User: What surface of the target does this antibody Fv cover? The target is a NIPSNAP family protein from Micrococcales, possibly just one domain.

Target: MTFELRTYRSTPGRIDSLLARFRDHTDAIFATHGMVSLGYWVSDSDADTLIYVLRHDGDPALNWAAFQADPAWQAAKATSIEGGEIVADIQSIMMSPTDFSRAM

Starting design: VH: EVKLVESGGGLVKPGGSLKLSCAASGFTFSYYSMSWVRQSPEKRLEWVAEVSSSGSLKYYPDTVTGRFTISRDNAKNILYLEMSSLRSEDTAMYYCTRRFEDYFFHFLFEYWGQGTLVTVSA VL: DILLTQSPASLSASVGETVTITCRASENINFFLAWYQQKQGKSPQLLVYNTLVRYEGVPSRFSGSGSDTQFSLKINTLQPEDFGTYYCQHATKRPPTFGGGTKLEIK

Advisor: It covers a helical stretch from target Pro60 to Ile81, the loop carrying Glu85, and strand residues including Arg6, Ala88, Ser92 and Met94. Numbering runs sequentially along each chain, not by an antibody scheme. All structures and binding effects here are computed, not measured, and may be mistaken.

User: With the starting design as the reference, classify the predicted effect of heavy Y103R on binding as increased, decreased or unchanged.

Advisor: Decreased. Heavy Tyr103, in CDR-H3, rests against target Trp64, Phe67 and Trp73, and its backbone hydrogen-bonds to Arg6. The mutant cannot be placed reliably. A positive charge may be unwelcome near target Arg6 and Arg21.

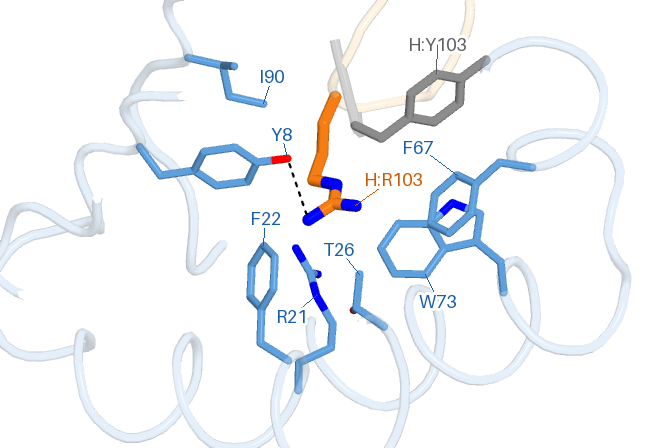
Heavy Y103R near target Arg21, Phe67 and Trp73, with the old side chain gray, the new one orange and target residues blue. Here and below, any dashes link polar atoms that lie close in one sampled model; the description keeps to bonds found in a majority of the models.

User: True or false: heavy Y103M is predicted to cost some binding.

Advisor: False; predicted binding is about the same. Methionine keeps target Phe67 and Trp73 and adds Tyr8, while losing Trp64 and the bond to Arg6. A flexible hydrophobic chain can apparently stand in for the ring. The reference stays.

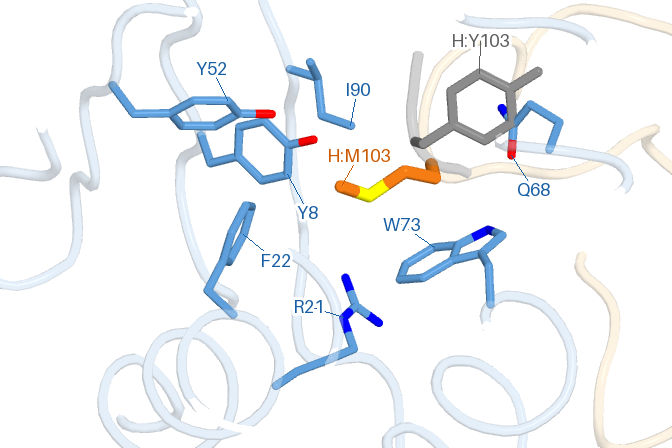
Heavy Y103M with target Tyr8, Arg21 and Trp73.

User: Does light F32Q leave predicted affinity intact?

Advisor: Yes, roughly intact. Light Phe32, in CDR-L1, lies against target Ser92, which glutamine only grazes. Heavy Phe104 picks up Ser92, perhaps compensating, though light Phe31 loses target Met94 and heavy Ser53 loses its backbone bond to Glu85. The mutation is not kept.

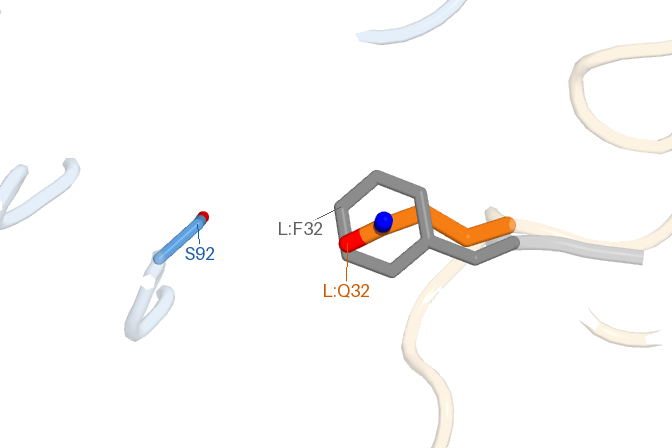
Light F32Q beside target Ser92.

User: How would you classify the modelled effect of light F31V on binding?

Advisor: Decreased. Light Phe31 spans target Pro60, Ala61 and Met94, and with valine no dependable binding arrangement emerges. A short branched side chain probably cannot cover this hydrophobic patch between helix and strand.

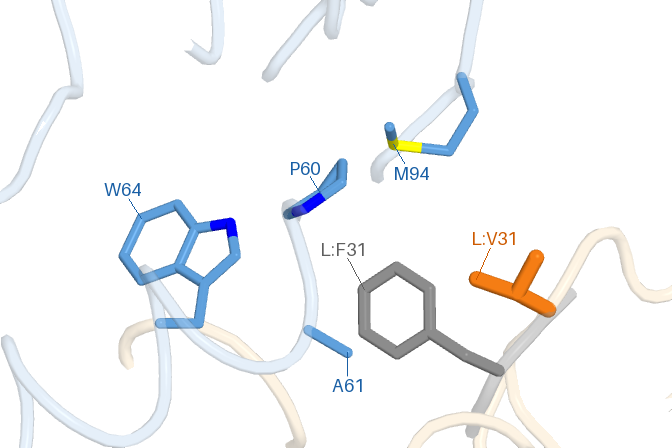
Light F31V with target Pro60, Ala61, Trp64 and Met94.

User: True or false: heavy F104E is expected to cost some binding.

Advisor: False; it gains predicted binding and becomes the reference. Heavy Phe104 leans on target Trp64. Glutamate keeps that contact and adds a hydrogen bond to Tyr8, suggesting that this site rewards a polar tip. Elsewhere, heavy Tyr59 gains a bond to the target Ala88 backbone, while heavy Ser53 loses its backbone bond to Glu85.

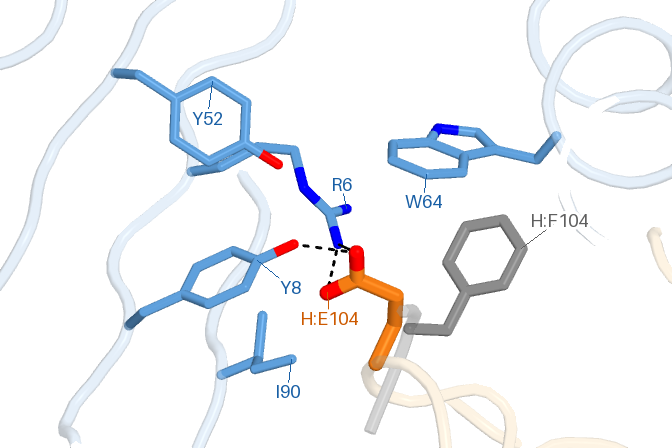
Heavy F104E with target Arg6, Tyr8 and Trp64.

User: Does modelled affinity survive heavy Y59P?

Advisor: No, it drops. Heavy Tyr59, in CDR-H2, hydrogen-bonds to the backbone of target Ala88, whereas proline makes no lasting contact. Proline has no hydroxyl to offer and may also distort the binder's backbone.

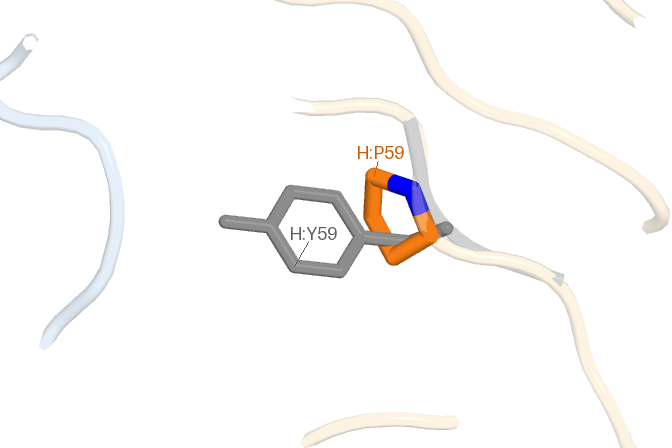
Heavy Y59P, with the old binder laid onto the new pose and no target residue close enough to draw.

User: Classify the predicted effect on binding of heavy Y103H/E104R with light R94T.

Advisor: Decreased. Heavy Tyr103 and Glu104 both give up their bonds to target Tyr8 and their aromatic neighbors. His103 meets Ile90 instead, and Arg104 only brushes Ala88. Light Arg94, in CDR-L3, loses its salt bridge to target Asp89 on becoming threonine. Heavy Ser53 gains bonds to Glu85, but light Phe32 leaves Ser92. No single mutation can be blamed.

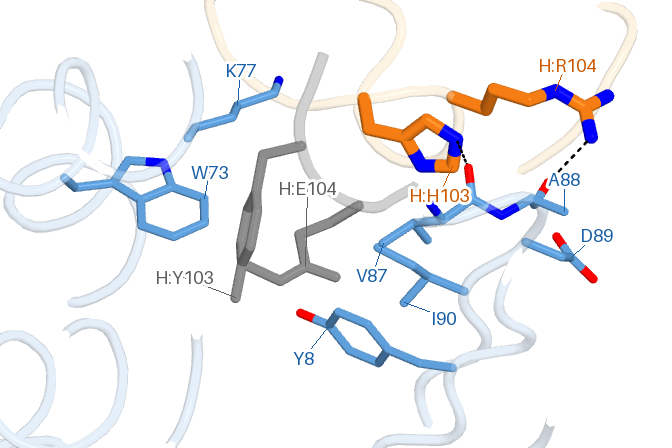
Heavy Y103H/E104R with target Tyr8, Trp73, Ala88 and Ile90.

User: True or false: heavy S53L would cost some predicted binding.

Advisor: False; the predicted gain is large, and this mutant becomes the reference. Heavy Ser53, in CDR-H2, hardly reaches target Ile81 and Glu85, while leucine settles against both. It probably buries hydrophobic surface on the isoleucine and the glutamate's carbon stem.

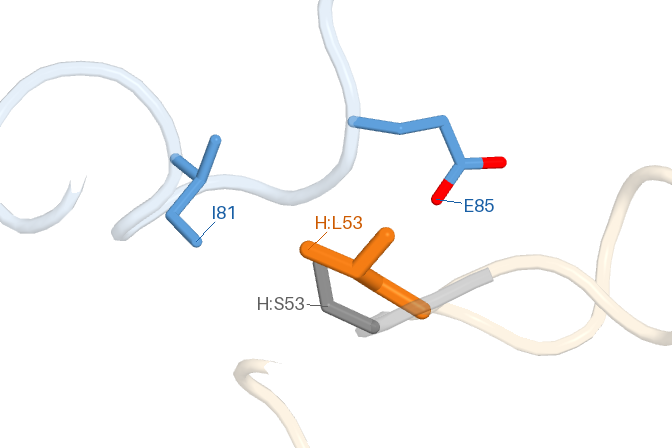
Heavy S53L with target Ile81 and Glu85.

User: Does heavy S52G leave expected affinity intact?

Advisor: No, it falls. Heavy Ser52 touches and hydrogen-bonds to target Glu85, and glycine makes only a glancing contact. Heavy Ser56 also loses its bond to Glu85, although heavy Leu57 now meets that residue. The serine hydroxyls probably work together to hold the carboxylate.

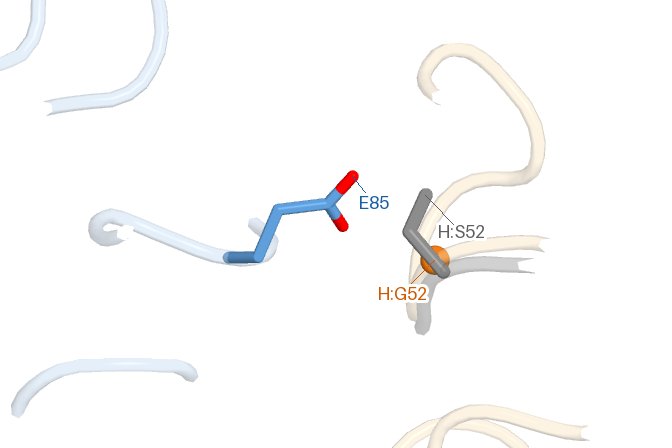
Heavy S52G beside target Glu85.

User: Increased, decreased or unchanged: what is predicted for binding with heavy E101D/Y103D and light L52K?

Advisor: Increased, making this the reference. Heavy Glu101 and Tyr103 simply lie against target Lys77. Now Asp101 forms a salt bridge and a backbone hydrogen bond with Lys77, while Asp103 pairs with Arg21 and touches Val87. In CDR-L2, light Lys52 keeps leucine's contact with target Leu62 and adds a salt bridge to Asp59. Light Arg94 also gains a bond to the Ala88 backbone. Charge matching is a plausible explanation, but the credit belongs to the set.

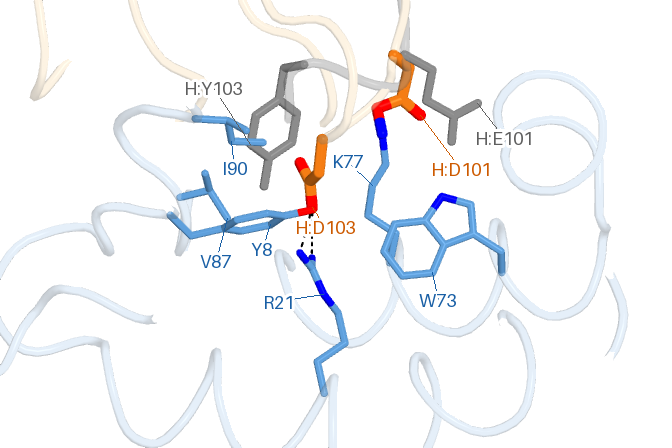
Heavy E101D/Y103D with target Arg21, Lys77 and Val87, the old binder laid onto the new pose.

User: True or false: heavy S52G/D103E with light F32Y is predicted to lose binding.

Advisor: True, predicted binding declines. Heavy Glu103 keeps the salt bridge to target Arg21 and trades Val87 for Trp73. Light Tyr32 adds hydrogen bonds to target Glu4, Arg6 and Ser92. However, heavy positions 52 and 56 again lose their bonds to Glu85, and heavy Glu104 loses a contact with Phe67. S52G is the likeliest cause, since it is unfavorable alone, but the other mutations' effects remain unknown.

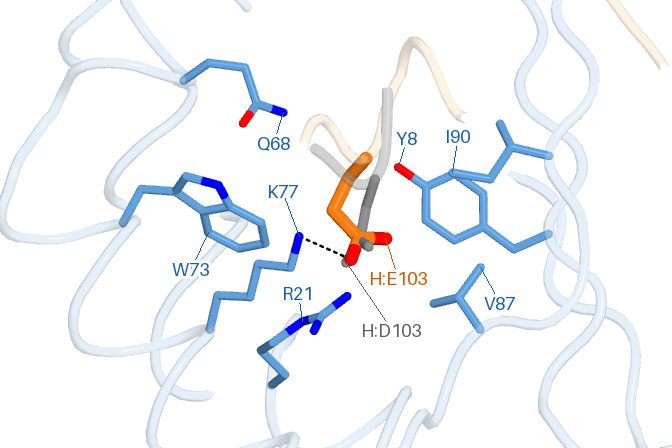
Heavy D103E with target Arg21, Trp73 and Val87.

User: Is predicted affinity intact after heavy F105M?

Advisor: Yes, with little change. Heavy Phe105 only skims target Gln68, and methionine finds no persistent partner, so there seems little to lose. Heavy Asp103 gains contact with Lys77, while heavy Asp102 loses its bond to Gln68. The reference stands.

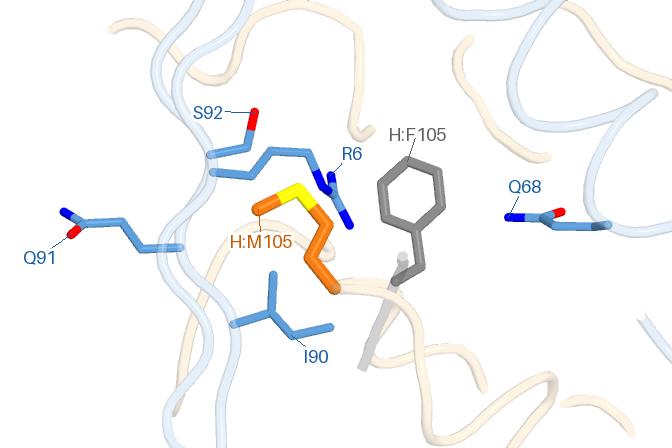
Heavy F105M with target Gln68, Ile90 and Ser92.

User: Classify the computed effect of heavy S54I on binding.

Advisor: Essentially unchanged, so it is not carried forward. Isoleucine gives up the serine's side-chain bond to target Glu85, keeps the backbone bond and adds contact with Gly84. Heavy Ser56 gains a backbone bond to Glu85, and heavy Glu104 pairs with Arg6 and touches Tyr8, while heavy Asp102 loses its bond to Gln68. These changes may cancel.

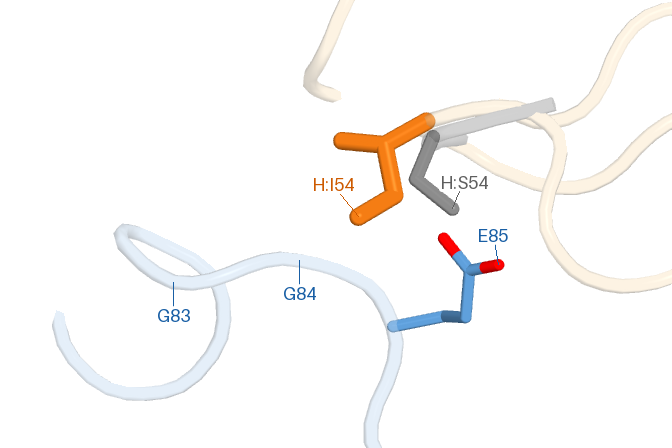
Heavy S54I with target Gly83, Gly84 and Glu85.

User: True or false: light F31T would cost some modelled binding.

Advisor: True, and the predicted loss is large. Light Phe31 here covers target Pro60, Ala61, Trp64 and Met94, and threonine holds none of them. Light Val53 picks up Ala61, but light Asn50 loses its bond to that residue's backbone, light Tyr49 leaves Ala65, and heavy Asp102 loses its bond to Gln68. As with valine, a small side chain seems unable to replace the ring.

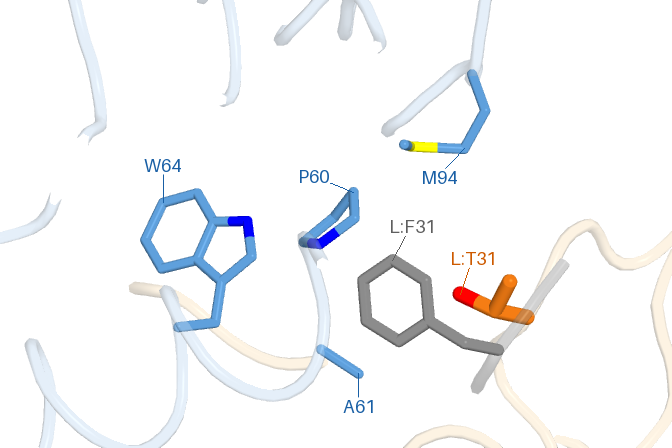
Light F31T with target Pro60, Ala61, Trp64 and Met94.

User: Does heavy D102N leave predicted affinity intact?

Advisor: Yes, about level, and the reference stays. Heavy Asp102 touches and hydrogen-bonds to target Gln68, whereas asparagine only grazes Lys77 and Ile90. The Gln68 bond looks dispensable, as it also disappears with F105M and S54I at no clear cost.

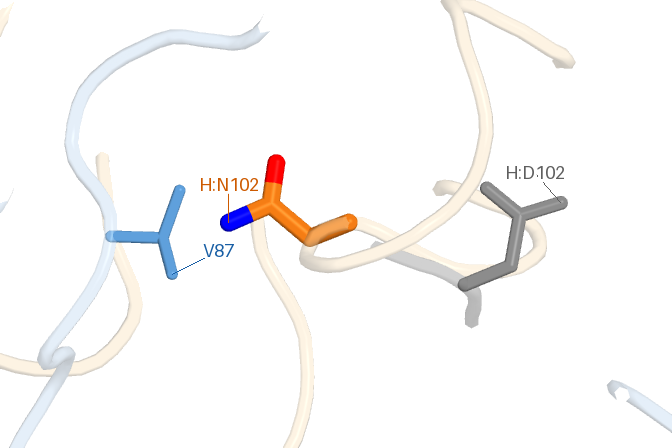
Heavy D102N with target Val87, the old binder laid onto the new pose.

User: Classify the expected effect on binding of heavy L53Y/E104R with light F31R.

Advisor: Greatly decreased. In the reference, heavy Leu53 meets target Ile81 and Glu85, heavy Glu104 meets Trp64 and Phe67, and light Phe31 covers the patch around Pro60. The mutant has no trustworthy placement, so its contacts cannot explain the result. Losing the light-chain ring and putting arginine near target Arg6 are both plausible causes, but neither is isolated.

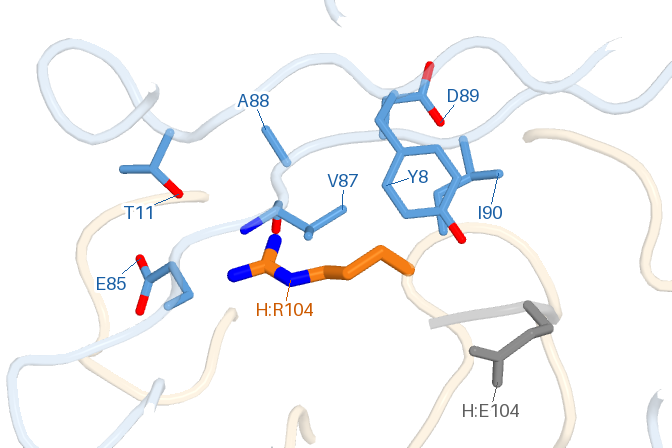
Heavy E104R with target Tyr8, Ala88 and Asp89, the mutant laid onto the earlier design's pose.

User: Which design comes out best overall?

Advisor: The one carrying heavy S53L/E101D/Y103D/F104E and light L52K. Its predicted binding is far better than the starting design's, and its interface is modelled with confidence.

Final design: VH: EVKLVESGGGLVKPGGSLKLSCAASGFTFSYYSMSWVRQSPEKRLEWVAEVSLSGSLKYYPDTVTGRFTISRDNAKNILYLEMSSLRSEDTAMYYCTRRFDDDEFHFLFEYWGQGTLVTVSA VL: DILLTQSPASLSASVGETVTITCRASENINFFLAWYQQKQGKSPQLLVYNTKVRYEGVPSRFSGSGSDTQFSLKINTLQPEDFGTYYCQHATKRPPTFGGGTKLEIK

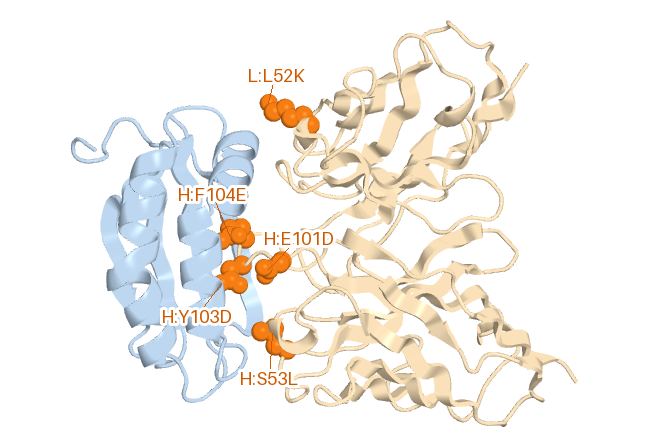
The whole final complex, with the target pale blue, the binder pale orange and side chains that differ from the start as orange spheres.

User: What does this target want from a binder?

Advisor: The predictions favor a large aromatic ring at light Phe31, over target Pro60, Ala61, Trp64 and Met94. Around target Glu85, they favor hydrogen bonding from heavy Ser52, with hydrophobic heavy Leu53 reaching Ile81. Heavy Tyr59 appears useful for its bond to the target Ala88 backbone.

They also favor an acidic CDR-H3. Heavy Glu104, beside target Trp64, helps on its own. Heavy Asp101 facing Lys77, heavy Asp103 facing Arg21 and light Lys52 facing Asp59 are supported only as a group. Light position 32 and heavy positions 54, 102 and 105 tolerate the single substitutions tried.

The predictions argue against small side chains at light 31, glycine at heavy 52, proline at heavy 59 and arginine at heavy 103. Arginine at heavy 104 also looks unfavorable, though it appears only alongside other mutations.